The target is a thioredoxin family protein from an Actinomycetota bacterium, possibly a single domain of it. The binder is a nanobody, numbered sequentially along its chain.

Target sequence: MSKIILLGANWCPVTQDAKNLFKSLKGEPGLNYEYVDIDSDKGKKLVDKFSVTDVPKTIVEDKIIFHGEPPKDKLIQLINKDT

Starting nanobody: EVQLVESGGGLVQPGGSLRLSCAASGSISSDYVMAWYRQAPGKGRELVAGISSGGITAYADSVKGRFTISRDNAKNTLYLQMNSLRPEDTAVYYCAFIPDPTAGTTEPDYWGQGTLVTVSS

This is the structural model for those sequences.
Amino acid sequence: MSKIILLGANWCPVTQDAKNLFKSLKGEPGLNYEYVDIDSDKGKKLVDKFSVTDVPKTIVEDKIIFHGEPPKDKLIQLINKDT
Amino acid sequence: EVQLVESGGGLVQPGGSLRLSCAASGSISSDYVMAWYRQAPGKGRELVAGISSGGITAYADSVKGRFTISRDNAKNTLYLQMNSLRPEDTAVYYCAFIPDPTAGTTEPDYWGQGTLVTVSS
Repeated sequence: MSKIILLGANWCPVTQDAKNLFKSLKGEPGLNYEYVDIDSDKGKKLVDKFSVTDVPKTIVEDKIIFHGEPPKDKLIQLINKDT
Repeated sequence: EVQLVESGGGLVQPGGSLRLSCAASGSISSDYVMAWYRQAPGKGRELVAGISSGGITAYADSVKGRFTISRDNAKNTLYLQMNSLRPEDTAVYYCAFIPDPTAGTTEPDYWGQGTLVTVSS
């Protein structure tokens, strides 16, 4: 299971909603999740790499998969992917 | 110390537009967030939109697509363009400043006086 990165900002309520969504899925097998703040060293590099202009973003295998809070059903599908 | 002065509020009809301005002065750090919050009568303050010193924005879902936050770095001035206004947008709008957004705080350190926006026929 590839690592899922949530790129966001602590001051952003939509980022908090996305964090809560990921927290609610902690029981899903294969969830490999990291939150990265846009103002951290790693976050600044991701912002530059993807030319990010708004948050949150969900990033998997060097690609933005979701903009904003992910749809729950699609996030579960992503977590349960066998590849 | 940061001082924030809002302007641009007023009375508009539904579907109308307003542009809010917020002039920031004082000791402005290199990393910061400026934001617009609003408070409707009998409710708490809620984030409307924010913008980081690096230009990254975030919007409340209720205003996304209608409001645009922007900043003039040379003048340290924050703007909020409000289009397609609705009666539920009626609130006091506050400019806010977060001097260290990575410190783990979710609430701004500095606030303006507020500017009233009324959306009514």

The target's site includes the loop carrying Asn10, Trp11 and Cys12, the stretch from Asp37 to Lys44, and a loop from Val52 to Val55. Hydrophobic side chains lie among charged ones, and some backbone is available for hydrogen bonding. All structures and outcomes here are computed predictions, untested by experiment. Each trial modifies the best design so far, called the parent.

## Trial 1: I56L

For the I56L variant, predicted affinity declines. In the parent, Ile56 of CDR2 packs against the target's Ile38, Val47, Thr53, Asp54 and Val55. Leucine is equally hydrophobic but branches farther from the backbone, and the variant cannot be placed reliably, suggesting that shape matters here.

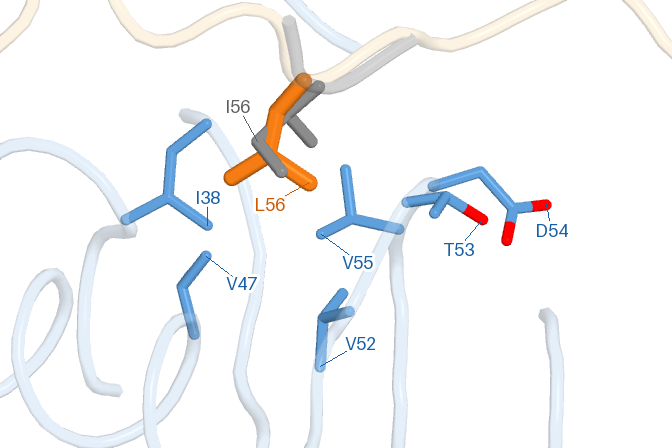
I56L near the target's Ile38, Val47 and Val55, with the old side chain gray, the new one orange and target residues blue. Dashes in these pictures mark polar contacts in a single prediction; a bond that most other predictions lack is treated as absent in the text.

## Trial 2: I56H

Relative to the parent, I56H makes the predicted interaction much weaker. No dependable binding mode emerges. A flat, polar ring is probably a poor substitute for isoleucine against the target's Ile38 and Val47.

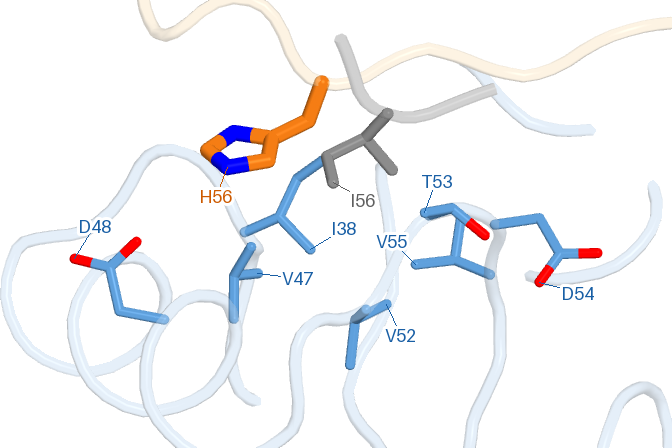
I56H with the target's Ile38, Val47 and Asp48.

## Trial 3: T57D and P101F

Consider T57D with P101F, a pair that tends to worsen predicted binding. The parent's Thr57 in CDR2 forms backbone hydrogen bonds with the target's Thr53 and Val55, while Pro101 in CDR3 grazes Trp11 and Asp39. Aspartate might be repelled by the target's Asp54, but the variant's placement is uncertain and either change could be responsible.

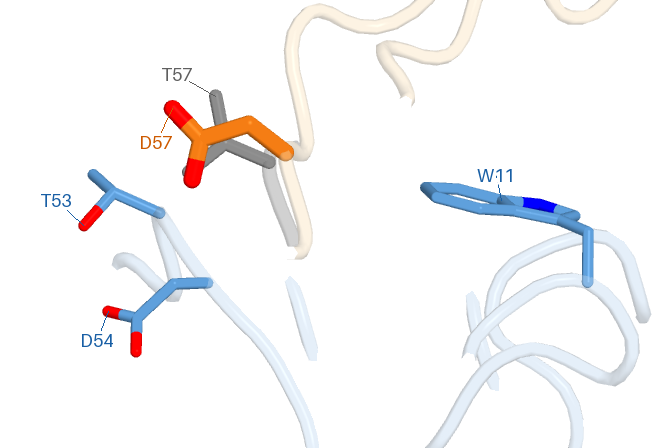
T57D with the target's Trp11, Thr53 and Asp54.

## Trial 4: V33Y

V33Y makes predicted binding weaker. Val33 in CDR1 rests against the target's Trp11. Tyrosine could in principle stack on that indole ring, but no clear arrangement results, perhaps for lack of room.

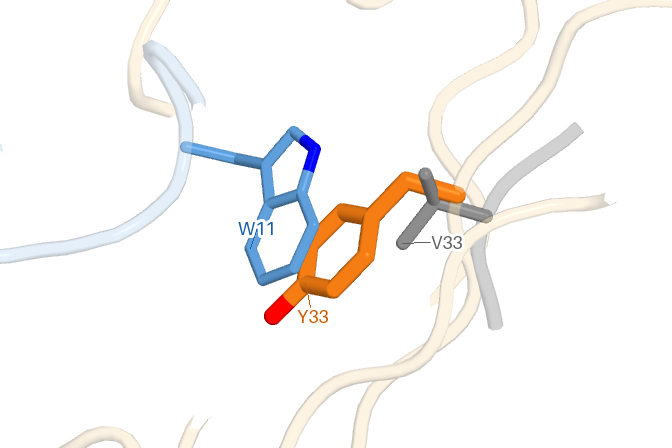
V33Y beside the target's Trp11.

## Trial 5: P99S and G104E

For the variant with P99S and G104E, predicted affinity improves. Neither CDR3 position holds a steady contact in the parent, and afterward Glu104 only brushes the target's Asn10. Their neighbors gain more: Thr102 packs against the target's Asp37, and Ala103 makes a backbone hydrogen bond to Asn10. The pair may let the loop settle differently, and both changes are carried forward.

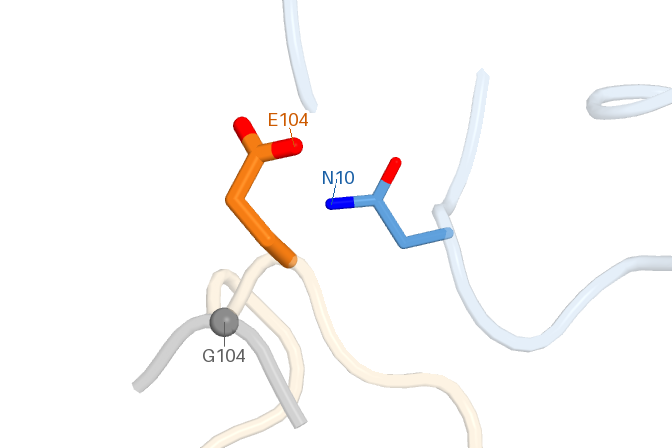
G104E near the target's Asn10.

## Trial 6: I56L

Relative to the new parent, I56L makes the modelled interaction weaker. Ile56 now reaches the target's Val52 as well as its earlier partners, yet leucine again leaves the complex poorly defined. The preference for isoleucine survives the changes in CDR3.

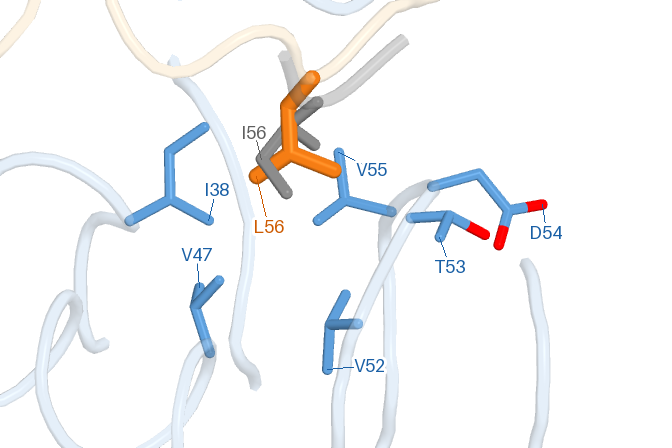
I56L with the target's Ile38, Val47, Val52 and Val55.

## Trial 7: G50N and S52R

Consider G50N with S52R, which together tend to worsen computed binding. Both original CDR2 residues lightly touch the target's Trp11, and Ser52 also skims Ile38 and Asp39. Arginine could pair with that aspartate, but no trustworthy structure emerges. Either larger side chain may cause crowding.

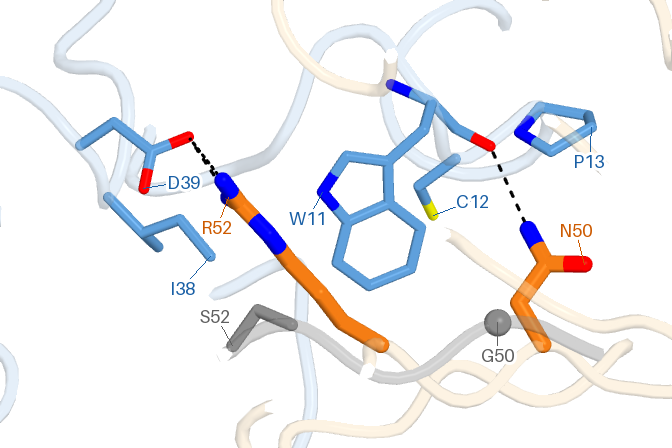
G50N and S52R with the target's Trp11, Ile38 and Asp39.

## Trial 8: V33I

V33I makes modelled binding weaker. Isoleucine adds just one carbon to the valine lying against the target's Trp11, yet the binder's position becomes uncertain. As with tyrosine, space seems limiting.

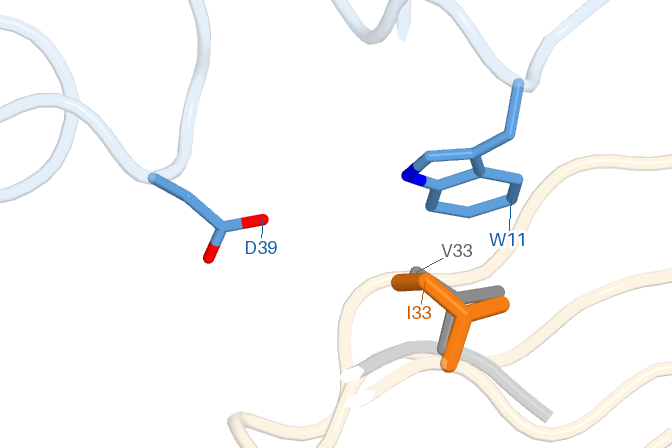
V33I with the target's Trp11 and Asp39.

## Trial 9: S52L

For the S52L variant, predicted affinity declines sharply. Serine's light contacts with the target's Trp11, Ile38 and Asp39 give way to an unresolved binding mode. A light contact evidently need not mean there is a cavity to fill.

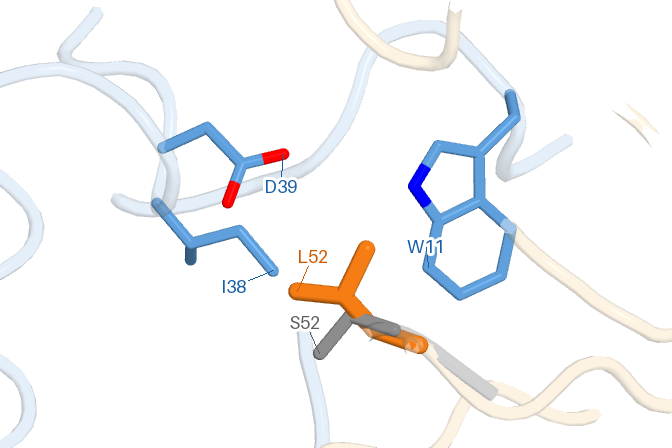
S52L with the target's Trp11, Ile38 and Asp39.

## Trial 10: G50R and E104D

Relative to the parent, G50R with E104D makes the predicted interaction weaker. Arg50 packs on the target's Trp11 and hydrogen-bonds to its backbone, while Asp104 grazes Asn10 as glutamate did. The binder's Ser52 and Ile56 also close on Trp11, but its Leu47, Ala58 and Thr102 lose the target's Pro13, Cys12 and Asp39, respectively. These losses may outweigh the local gains.

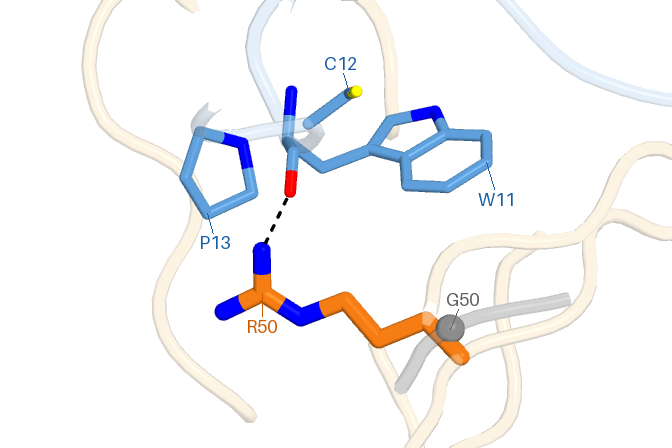
G50R with the target's Trp11, Cys12 and Pro13.

## Trial 11: V33F and T105L

Consider V33F with T105L, a combination expected to worsen binding. Phe33 keeps valine's contact with the target's Trp11, and CDR3 position 105 has no steady partner before or after. The binder's Ala58 loses the target's Cys12. Crowding at 33 would fit the earlier trials, though T105L may contribute.

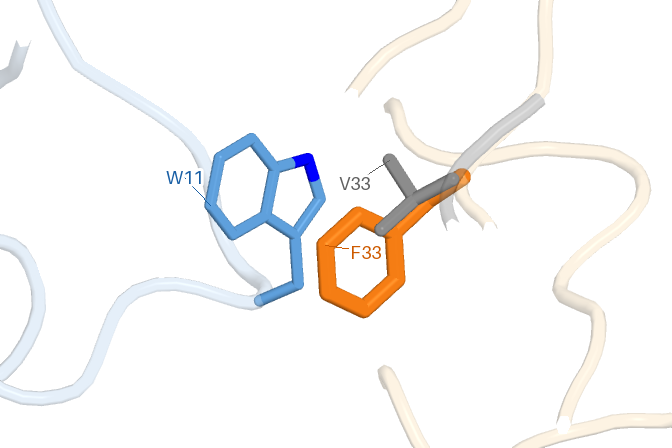
V33F beside the target's Trp11.

## Trial 12: A103L

A103L makes predicted binding essentially no different. The hydrogen bond to the target's Asn10 persists, as it uses the binder's backbone, and the larger side chain finds no new partner. The parent keeps alanine.

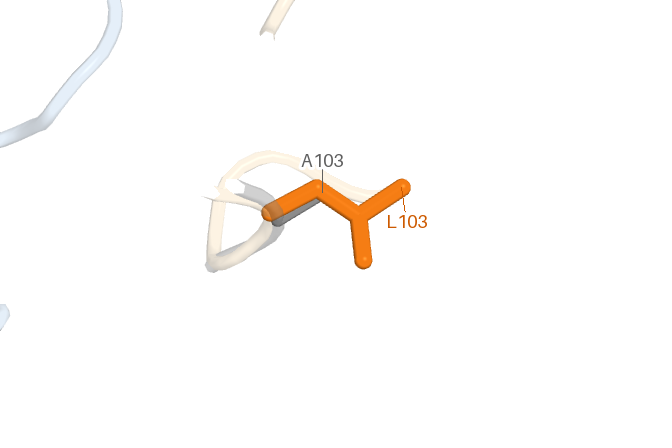
A103L, with no target residue close enough to be drawn.

## Trial 13: G50L and T106S

For the variant with G50L and T106S, computed affinity declines. Leu50 packs against the target's Trp11 and Pro13, while Ser106 in CDR3 keeps threonine's contact with Trp11 but loses Asn10. The binder's Asp31 loses its salt bridge to the target's Lys44, and framework Asp61 approaches the like-charged Glu69. The binder appears to shift, though neither change can be singled out.

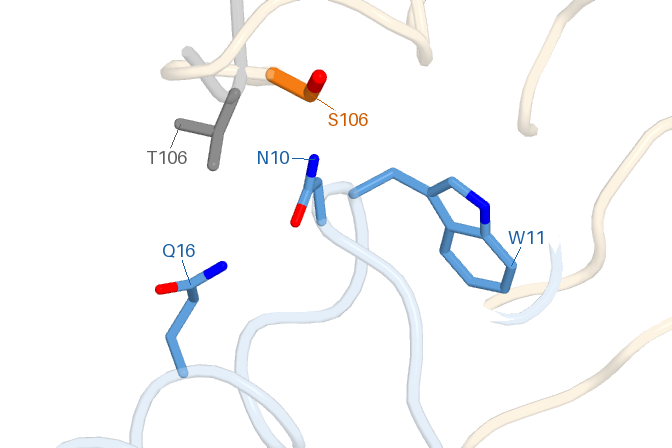
T106S with the target's Asn10, Trp11 and Gln16.

## Trial 14: P101H

Relative to the parent, P101H makes the predicted interaction neither stronger nor weaker. Histidine retains proline's packing on the target's Asp39 and adds a hydrogen bond to it. However, the binder's Asp31, Ile56 and Thr102 lose the target's Lys44, Val52 and Asp39, respectively. The effects seem to cancel, and proline stays.

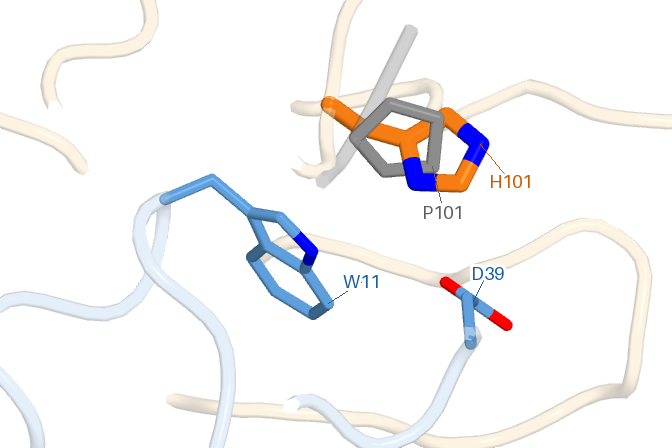
P101H with the target's Trp11 and Asp39.

## Trial 15: G50R and S52T

Consider G50R with S52T, which together are predicted to worsen binding greatly. Both enlarge residues that only skim the target's Trp11, and the complex cannot be modelled with confidence. Crowding around the indole is a plausible cause.

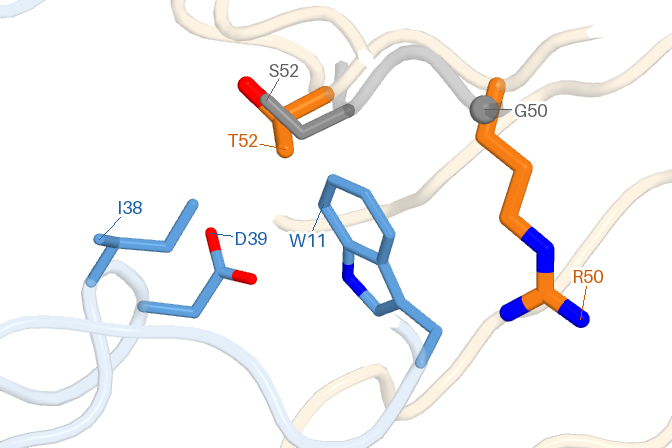
G50R and S52T with the target's Trp11, Ile38 and Asp39.

## Trial 16: G54R and T106A

G54R with T106A makes predicted binding stronger. Gly54 in CDR2 has no steady contact, whereas arginine forms a salt bridge with the target's Asp39, hydrogen-bonds to the Ile38 backbone and packs along Lys44. Ala106 preserves threonine's contacts with Asn10 and Trp11, although the binder's Ile56 loses the target's Val52, Thr53 and Val55. Arginine's reach and charge offer a likely explanation, but it is not tested alone. Both changes are carried forward.

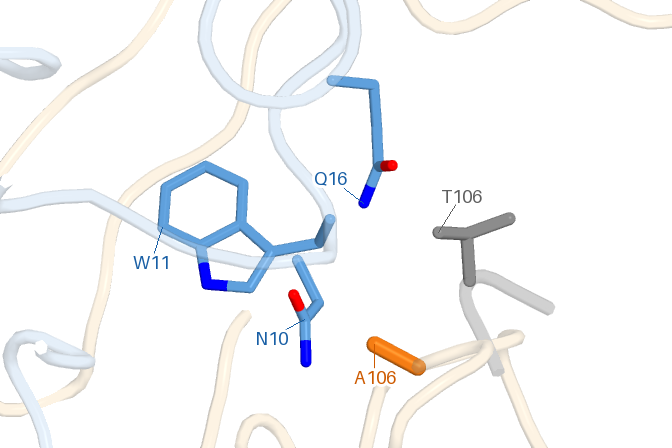
T106A with the target's Asn10, Trp11 and Gln16.

## Trial 17: S52V

For the S52V variant, modelled affinity declines. Valine presses on the target's Trp11 and Ile38, which serine only brushes, while the binder's Thr102 loses the target's Asp37. Even modest bulk here may displace contacts elsewhere.

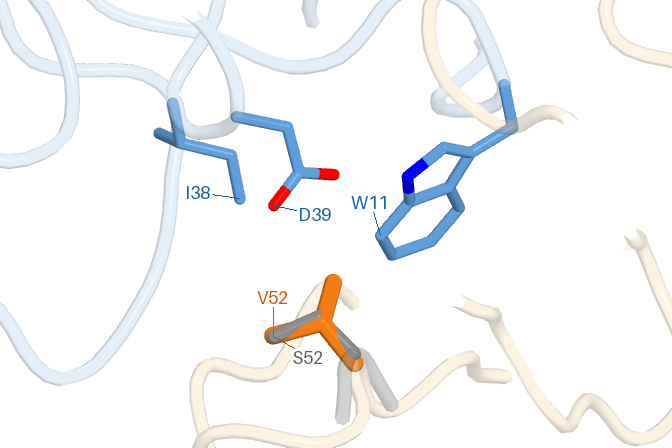
S52V with the target's Trp11, Ile38 and Asp39.

## Trial 18: G50W

Relative to the parent, G50W makes the predicted interaction far weaker. Where glycine grazes the target's Trp11, tryptophan packs against Trp11, Cys12 and Val55. But the binder's Thr57 loses a hydrogen bond to the target's Thr53 backbone, and Ala58 loses Trp11 and Cys12. Despite some new packing by the binder's Ile56 and Pro101, the ring seems to wedge part of CDR2 away.

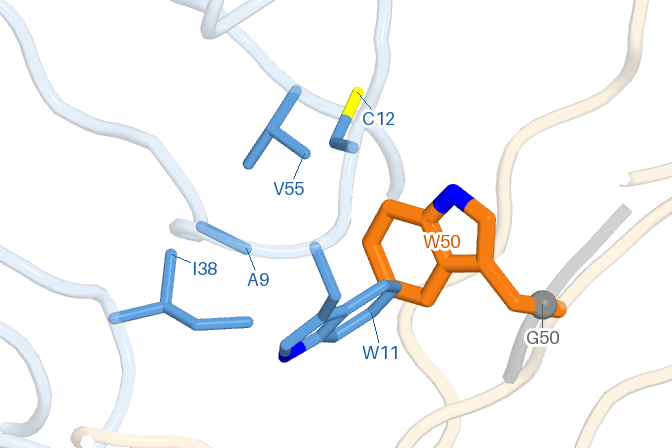
G50W with the target's Trp11, Cys12 and Val55.

## Trial 19: A58G

Consider A58G, which tends to improve predicted binding. Alanine in CDR2 packs against the target's Trp11 and Cys12, while glycine only skims these and Val55. The binder's framework Leu47 now reaches Trp11, so removing the methyl group may allow a closer fit. The change is kept.

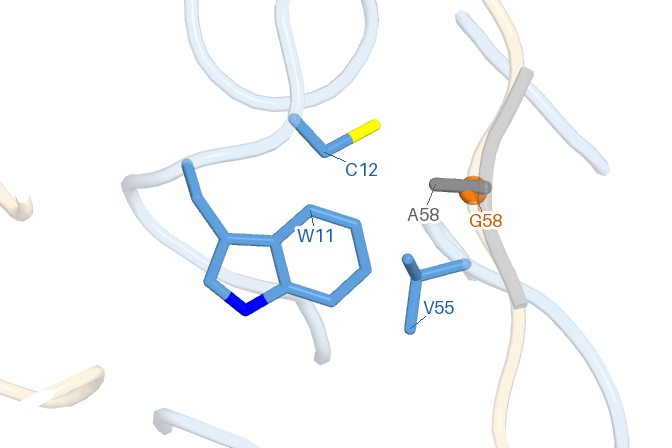
A58G with the target's Trp11, Cys12 and Val55.

## What the target favors

The best design carries G54R, A58G, P99S, G104E and T106A. Its predicted binding is far better than that of the starting nanobody, with moderate confidence in the interface.

Final nanobody: EVQLVESGGGLVQPGGSLRLSCAASGSISSDYVMAWYRQAPGKGRELVAGISSRGITGYADSVKGRFTISRDNAKNTLYLQMNSLRPEDTAVYYCAFISDPTAETAEPDYWGQGTLVTVSS

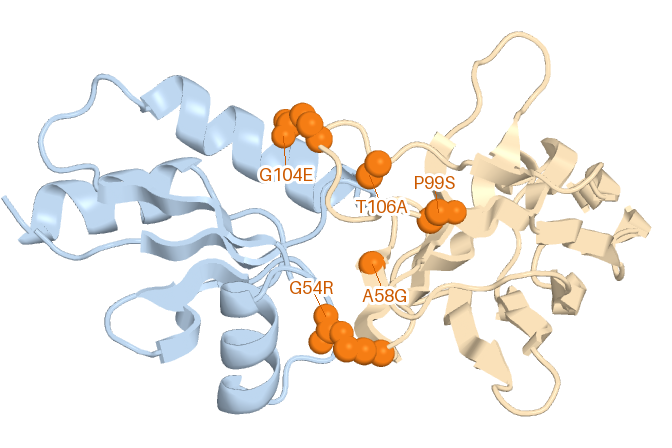
The final complex, with the target pale blue, the binder pale orange and side chains that differ from the start as orange spheres.

The predictions favor enclosing the target's Trp11 with compact aliphatic side chains: the binder's Val33, Leu47, Ile98 and Ala106. Nearby, they favor very small residues, namely glycine at 50 and 58 and serine at 52. Every variant enlarging position 33, 50 or 52 fares worse, even when it adds contacts.

They also favor isoleucine at 56, against the target's Ile38 and Val47, and retaining Thr57, whose backbone pairs with Thr53 and Val55. In CDR3, the backbone at 102 and 103 bonds to the target's Asn10, and positions 101 and 103 each tolerate a substitution without benefit.

Charges pair up where the binder's Arg54 meets the target's Asp39 and its Asp31 meets Lys44. Like charges remain close, with the binder's Asp31 near Asp39 and its Asp61 near Asp17 and Glu69, but relieving them is untested. Above all, the predictions favor avoiding extra bulk around Trp11, where a new contact often displaces an existing one.